# A helical minibinder against a head completion/stabilization protein

The binder covered a mixed surface of helices and loops on its target, a head completion/stabilization protein from an uncultured Desulfobacter species. A largely hydrophobic patch, with an exposed tryptophan and a nearby arginine, adjoined a stretch rich in small side chains.

Target sequence: MSFTGFSDQIDSQTVVGNTSFYPEINLSAFQASYRLPGEYREDMLIDRLKLAITWANGELADWQAEKAAEGIMNIGDILPDDLPAWGNPLVLLYLRAVSCKAKAFLLADYATMLRKSDAQSDAMEADETAGRWHRMASDAINQIQGKTNIHAEAL

Starting binder, 90 residues: FSFEEMLEYVLFNAFNAKTEEQKLEALRMAREVVKMLVEAYKNASEEEQEKMQDDVNFAQYVIDTLFELFEEPLYQKKIKEIEDILKEVQ

Backbone model:
Amino acid sequence: MSFTGFSDQIDSQTVVGNTSFYPEINLSAFQASYRLPGEYREDMLIDRLKLAITWANGELADWQAEKAAEGIMNIGDILPDDLPAWGNPLVLLYLRAVSCKAKAFLLADYATMLRKSDAQSDAMEADETAGRWHRMASDAINQIQGKTNIHAEAL
Amino acid sequence: FSFEEMLEYVLFNAFNAKTEEQKLEALRMAREVVKMLVEAYKNASEEEQEKMQDDVNFAQYVIDTLFELFEEPLYQKKIKEIEDILKEVQ
Repeated sequence: MSFTGFSDQIDSQTVVGNTSFYPEINLSAFQASYRLPGEYREDMLIDRLKLAITWANGELADWQAEKAAEGIMNIGDILPDDLPAWGNPLVLLYLRAVSCKAKAFLLADYATMLRKSDAQSDAMEADETAGRWHRMASDAINQIQGKTNIHAEAL
Repeated sequence: FSFEEMLEYVLFNAFNAKTEEQKLEALRMAREVVKMLVEAYKNASEEEQEKMQDDVNFAQYVIDTLFELFEEPLYQKKIKEIEDILKEVQ
């Protein structure tokens, strides 16, 4: 039976805040897009998203300062000459960087839980998978700072 | 960008949409991504189409989520139009 599972107040309310330059991260959107093993407490998800945001914003600090010197106060205002019909590539890449990083943190947490339950082989696999998500996050950050698809200086 | 990445971006925009303008923009983005997916699927070999089933399934998941997020009849009608486009390859 189809129904709106999102009343005005409940399912879409939880966001992880950010600076004015970067978008906030909706917790439900993260969960819907990034499938996670097992059950995670909400406060744990929020914490790992905060760590991921802190990491991403730190990596981009010099880049953001350059954009601010040009008068740009929001990443979404950086529009490439060839803006795709589906949306803004820089905003996509930022959301990807944060989400991949948060998933990497959560997979490492999961690996720790697996070791406590004597599932060593599964724990090693979760750690290796986390490594891949860390790399994807770093790749997205690198693309924001100077990749051809976006041409970060295209204002 | 992969269809998975573009569909994830659609979901982020949909969940963050608060104003009518933002909701309509999320639906416009969804329509564009679904159109691109359907065109790519139709031009793909049978072997490639088999590999694209995950993208088609994820697109349907995104559409189902949009139905849940945007309850007003105007949005429901637009989401149905997007779903009809996807049905061309289901």

The binder's first helix lay across target A29–Y34 and W86–R96, its second helix reached target A85 and W86, and its third met target A32. All structures were models, and all binding effects were predicted from them rather than measured. Each design below was made from, and compared with, the best one so far, called the reference. Mutations always refer to the binder.

## E32→R and E68→R

Compared with the reference, this pair was at a large disadvantage in predicted binding. Binder E32, on the second helix, had rested against target A85 and W86, whereas arginine kept only A85. Position 68 made no lasting contact in either form. Losing the tryptophan contact may have mattered, as may the double charge reversal.

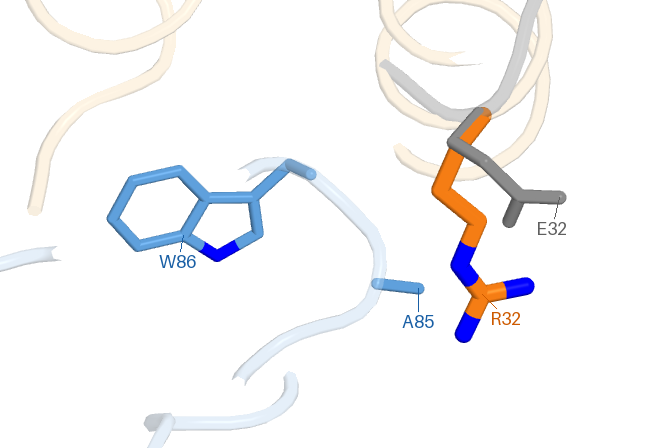
E32→R beside target A85 and W86, with the old side chain in gray, the new one in orange and target residues in blue. Here and below, any dashes link polar atoms that lie close in one sampled model; some don't hold up in repeat predictions, and the text doesn't count them.

## Y9→Q and F15→W

These mutations were predicted to make a much looser binder. Binder Y9 had lain among target W86, G87, V91, L92 and L95 and hydrogen-bonded to the N88 backbone, while binder F15 had covered N26, S28 and A29. The variant could not be placed reliably. Glutamine would offer the hydrophobic patch much less surface than tyrosine, though the bulky tryptophan could also have contributed.

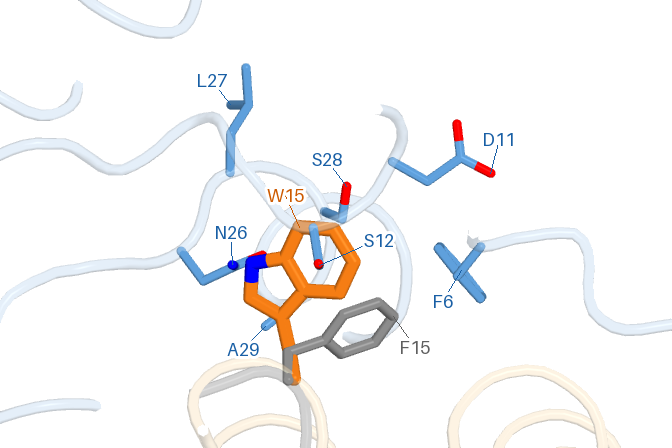
F15→W near target N26, S28 and A29, with the variant laid onto the earlier design's pose.

## Y9→L and Y61→I

Predicted binding was severely impaired. Leucine at 9 kept target W86, G87 and L92 but lost V91, L95 and the hydrogen bond, suggesting that it was too short for the site. On the third helix, position 61 left target A32 and only grazed R35. A new salt bridge from binder E4 to target R96 evidently did not compensate.

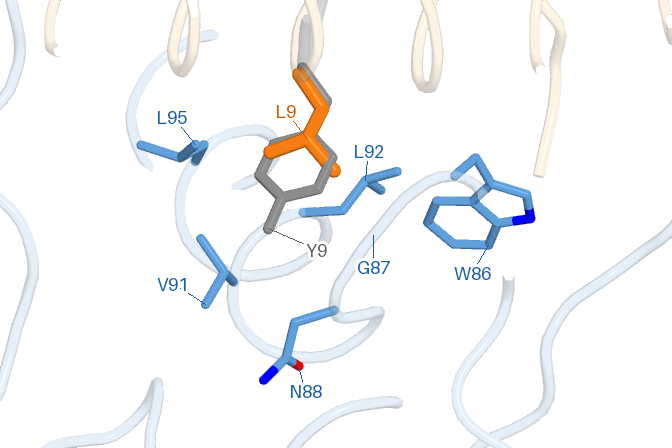
Y9→L among target W86, G87, N88, V91, L92 and L95.

## E5→Y and M6→S

Against the reference, this design lost heavily on predicted binding. Binder E5 had formed a salt bridge with target R96, and M6 had leaned on W86. Tyrosine removed the charge and serine most of a side chain, but without a dependable model of the complex, the cause remained open.

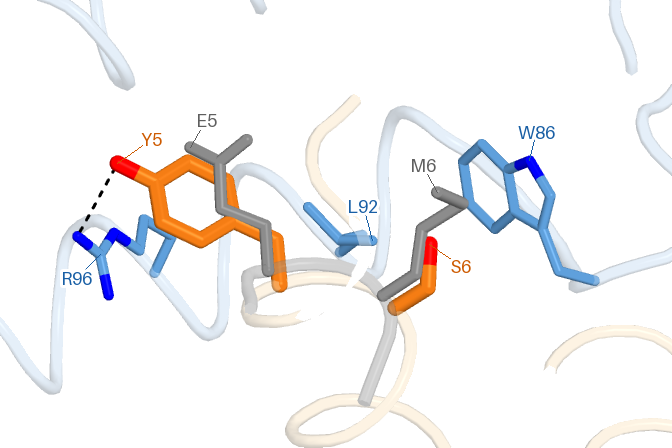
E5→Y and M6→S near target W86, L92 and R96.

## L11→W and E68→L

The predicted advantage went to the reference by a wide margin. Binder L11 had touched target A32, and E68 had no stable partner. The variant's placement was uncertain, so crowding by tryptophan against the target helix was only a possible explanation.

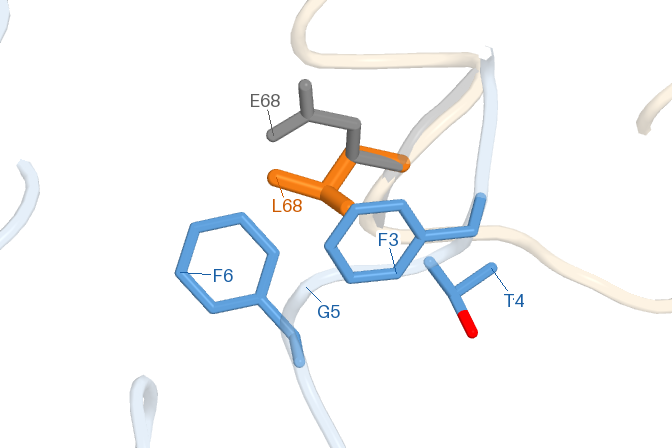
E68→L near target F3, T4, G5 and F6, with the variant laid onto the earlier design's pose.

## E5→M and F67→R

This pair was predicted to make a tighter binder, and it became the reference. Methionine gave up the salt bridge but still lay against target R96 and now reached L92. Exposed salt bridges often contribute little because water solvates both partners well, so extra nonpolar contact was plausibly a good trade. Position 67 had no steady target contact, but its contribution could not be separated.

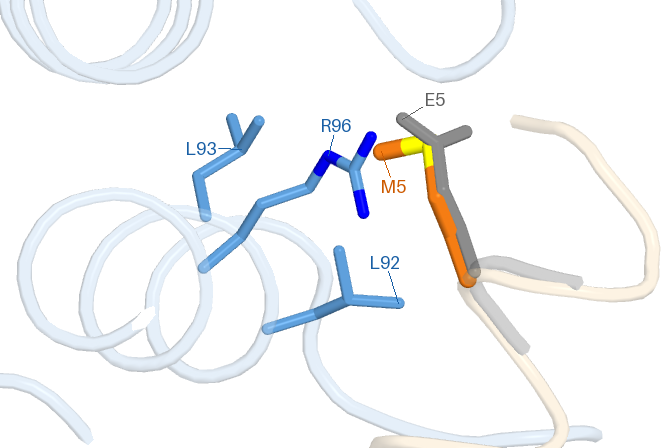
E5→M beside target L92, L93 and R96.

## F1→K and F12→L

Modelled binding deteriorated sharply. Binder F1, just ahead of the first helix, had covered target W86, P89, L92, L93 and A154, while binder F12 had fitted against A29, F30 and L95. No reliable arrangement emerged for the variant. Removing both rings probably stripped away much of the hydrophobic interface.

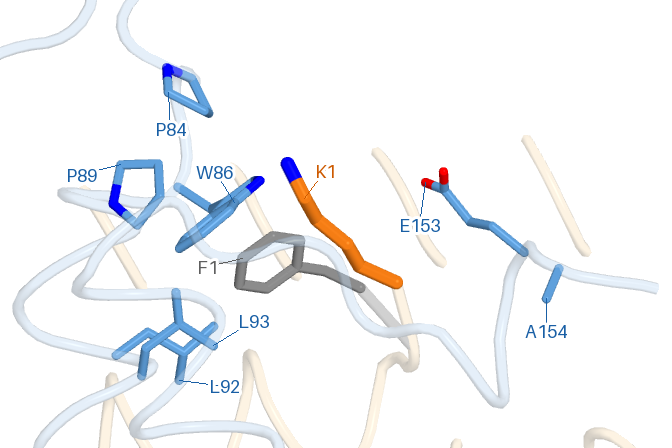
F1→K near target W86, P89, L92, L93 and A154.

## F15→L and D54→N

This design lost to the reference on predicted binding. Binder F15 had spanned target S12, N26, S28 and A29, with its backbone hydrogen-bonded to N26. Leucine retained only A29, and position 54 had no lasting contact before or after. The shrunken footprint was a possible cause, though not an isolated one.

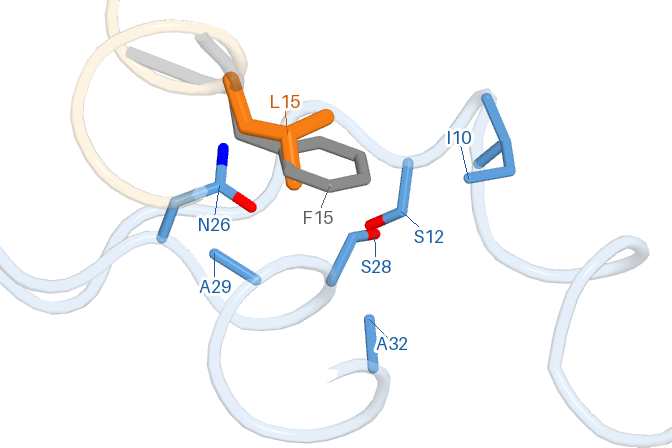
F15→L near target S12, N26, S28 and A29.

## Y9→A and R28→A

The reference held a large predicted advantage over this variant. Alanine at 9 touched only target L92, and alanine at 28 lost the arginine's hydrogen bond to the target A85 backbone. Binder F15 also slipped off N26, and M36 off W86, although binder L11 gained S33. Shortening these side chains seemed to disturb contacts well beyond their own.

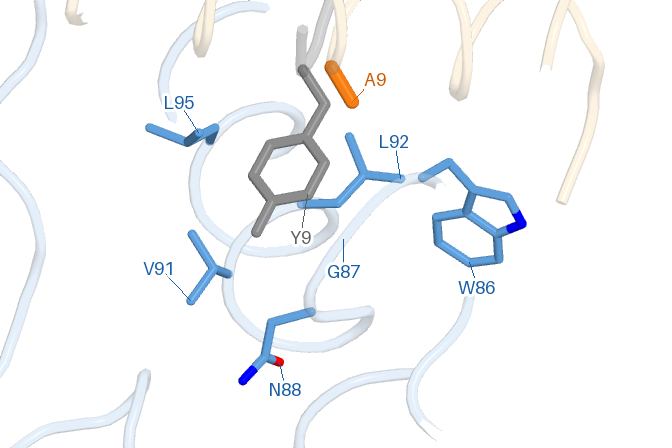
Y9→A among target W86, G87, N88, V91, L92 and L95.

## M6→K and T65→I

The models indicated a tighter binder, and both mutations were carried forward. Lysine preserved the contact with target W86, as its long hydrocarbon stem can lie against a ring. Isoleucine at 65, on the third helix, met target F3, which threonine had not. Binder E68 also engaged F3, including a backbone hydrogen bond, and Y61 exchanged packing against A32 for a hydrogen bond to its backbone. These additions may explain the gain, though neither mutation was tested alone.

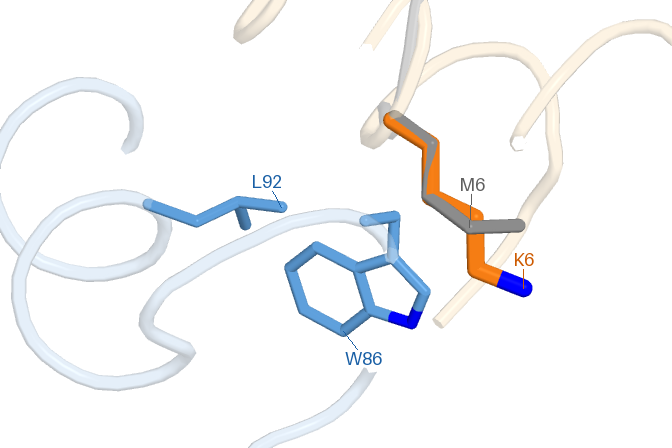
M6→K beside target W86 and L92.

## K6→L and F15→L

Predicted binding was impaired. Leucine at 6 still met target W86, and leucine at 15 this time kept S12, N26, S28 and A29, adding a backbone hydrogen bond to N26. Local contacts therefore did not explain the result. Farther away, binder Y61 lost its bond to target A32, and E68 let go of F3.

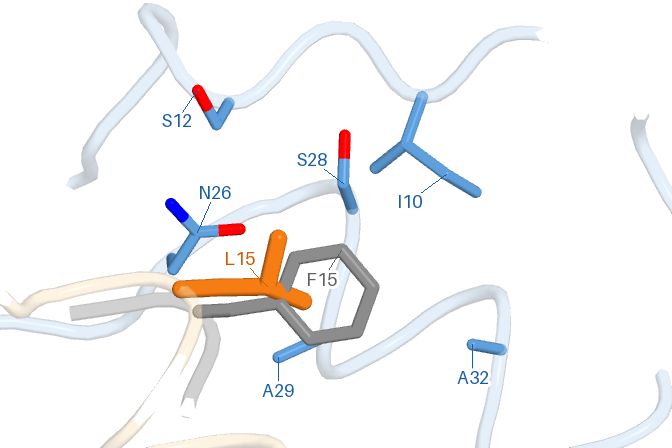
F15→L near target S12, N26, S28 and A29.

## E8→V and F15→S

This design tied with the reference on predicted binding and was not kept. Valine stayed against target S33 and Y34 but lost glutamate's hydrogen bond to Y34 and salt bridge to R96. Serine at 15 touched only N26, and binder Y61 and E68 lost their hydrogen bonds. New contacts may have compensated: binder N16 bonded to the target E24 backbone, Y9 lay against N88, and Y61 against A32. Neither the charge at 8 nor the ring at 15 appeared indispensable.

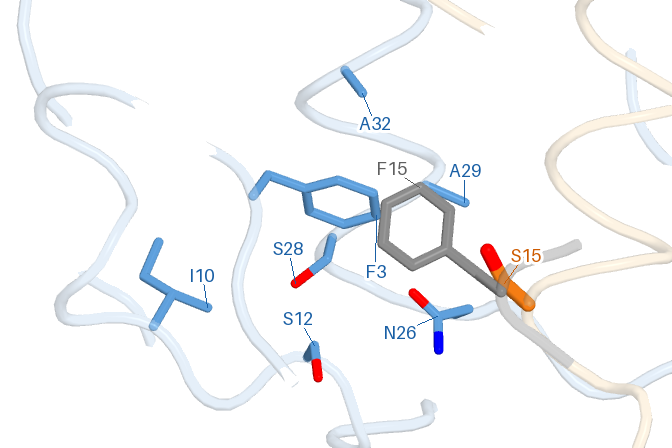
F15→S near target S12, N26, S28 and A29.

## Y9→V and Y61→W

The predictions favored the reference strongly. Valine at 9 reached only target L92. Tryptophan at 61 kept the hydrogen bond to the A32 backbone and added target F3 and F6, while binder L11 regained A32. These gains apparently could not offset the space vacated by tyrosine.

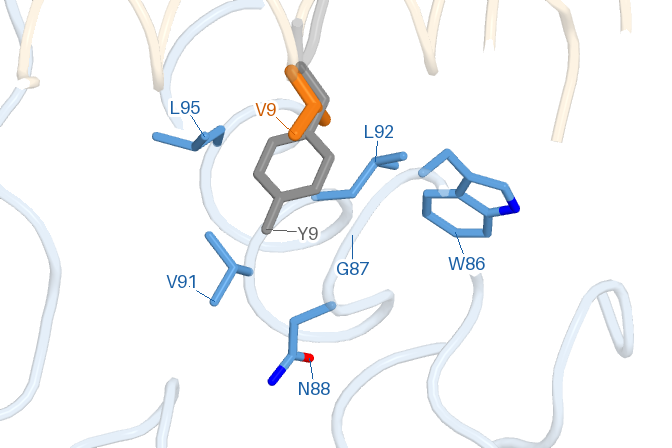
Y9→V among target W86, G87, N88, V91, L92 and L95.

## E8→D and Y9→I

Together these were expected to make a far looser binder. The shorter aspartate hydrogen-bonded to target S33 but lost Y34 and R96. Isoleucine, like valine, touched only L92, although binder L11 picked up A32 and V33 picked up W86. Since another design had tolerated losing E8, position 9 was the likelier cause.

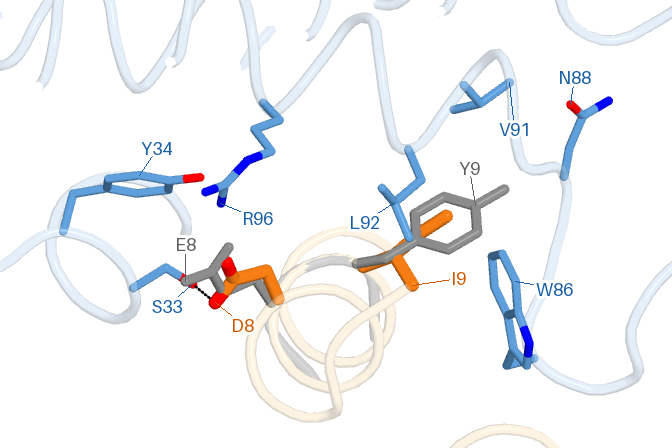
E8→D and Y9→I near target S33, Y34, W86, L92 and R96.

## Y9→L and E68→F

Computed binding was weakened. Leucine again held target W86, G87 and L92 while missing V91, L95 and the N88 bond. Position 68 traded target F3 and I10 for F6 and S7, and binder Y61 settled against A32. The setback was milder than with the earlier Y9→L, but both the partner mutation and the reference differed.

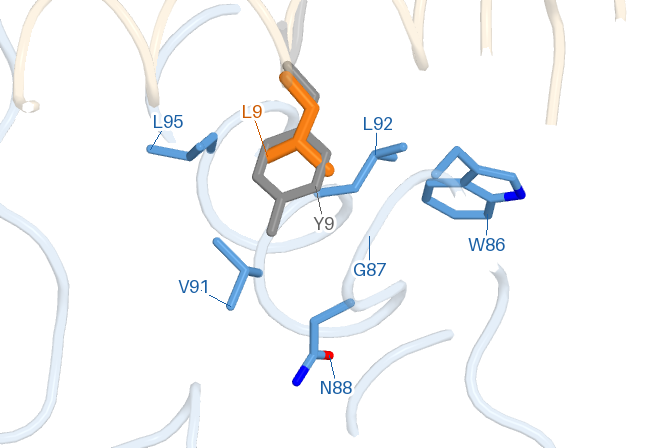
Y9→L among target W86, G87, N88, V91, L92 and L95.

## E8→L and F15→Y

This variant lost badly on predicted binding. Leucine at 8 kept target S33 and Y34 without the polar bonds, tyrosine at 15 exchanged S12 for A32, and binder E68 left F3. The valine design had suffered similar losses and still tied, so the contacts did not account for the size of this drop.

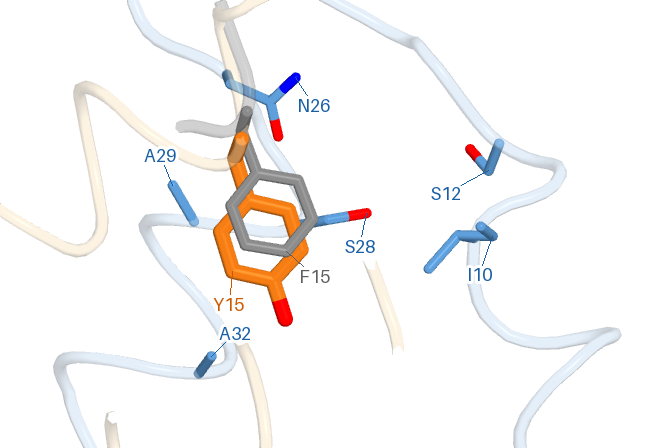
F15→Y near target S12, N26, S28, A29 and A32.

## E8→Q and N16→S

The predicted advantage went to the variant, which became the reference. Glutamine gave up the salt bridge to target R96, kept the hydrogen bond to Y34 and added one to the S33 backbone. Unlike glutamate, its amide can donate to a backbone carbonyl, which may have suited this spot. Position 16, already marginal at target E24 and N26, now only brushed N26. Binder L11 gained A32 and S33, and E32 regained W86, while E68 left F3. The credit belonged to the pair.

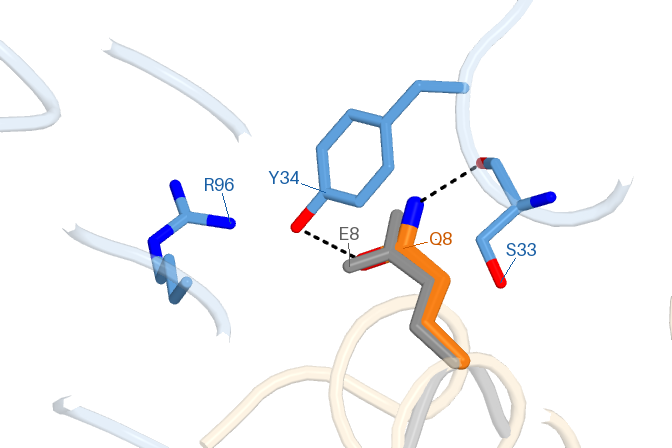
E8→Q beside target S33, Y34 and R96.

## Y9→W and F12→Y

Relative to the reference, these were predicted to loosen binding greatly. Tryptophan covered the same hydrophobic patch as tyrosine, but hydrogen-bonded to the backbone of target W86 instead of N88. Tyrosine at 12 bonded to the E24 backbone and lost F30, and binder M29 and E32 came off W86. The larger side chains may have shifted the binder, costing more than their new bonds supplied.

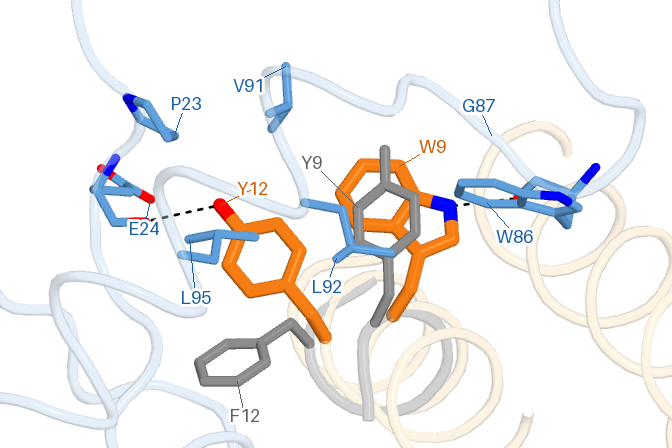
Y9→W and F12→Y near target E24, W86, V91, L92 and L95.

## The resulting design

The best design overall carried E5→M, M6→K, E8→Q, N16→S, T65→I and F67→R. It was predicted to bind far better than the starting binder, and its interface was modelled with confidence.

Final sequence: FSFEMKLQYVLFNAFSAKTEEQKLEALRMAREVVKMLVEAYKNASEEEQEKMQDDVNFAQYVIDILRELFEEPLYQKKIKEIEDILKEVQ

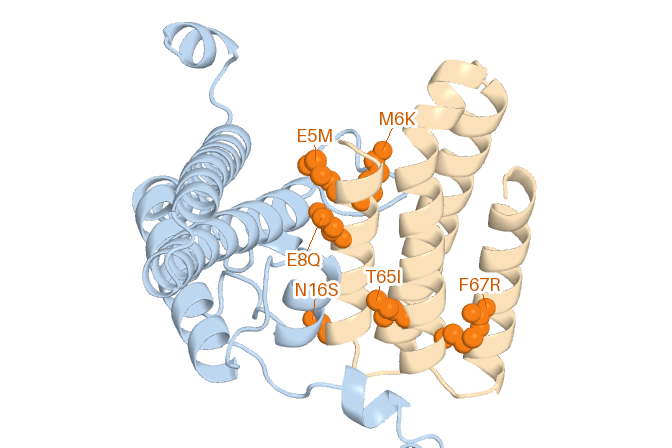
The final complex, with the target in pale blue, the binder in pale orange and side chains that differ from the start as orange spheres.

## What this target wants from a binder

The predictions favored aromatic coverage of the hydrophobic patch. Binder Y9 had the strongest support, spanning target W86 to L95 while hydrogen-bonding to the N88 backbone. Every design that replaced it fared worse, although each carried a second mutation. Binder F1, over target W86, P89, L92 and L93, and F12, against A29, F30 and L95, also looked worth keeping, on thinner evidence.

Around that core, the models favored methionine at 5 against target L92 and R96, a long side chain such as lysine at 6 against W86, and glutamine at 8 bonding to S33 and Y34. Salt bridges to R96 appeared dispensable. Binder M29, E32 and M36 further enclosed W86, while R28 and Y61 bonded to the backbone at A85 and A32. Phenylalanine was a reasonable choice at 15, although a design with serine there tied.

The predictions argued against shortening Y9, removing the rings at 1 and 12 together, or adding bulk at 9, 11 and 12. Added contacts around target F3 and F6 did not rescue predicted binding once Y9 was gone.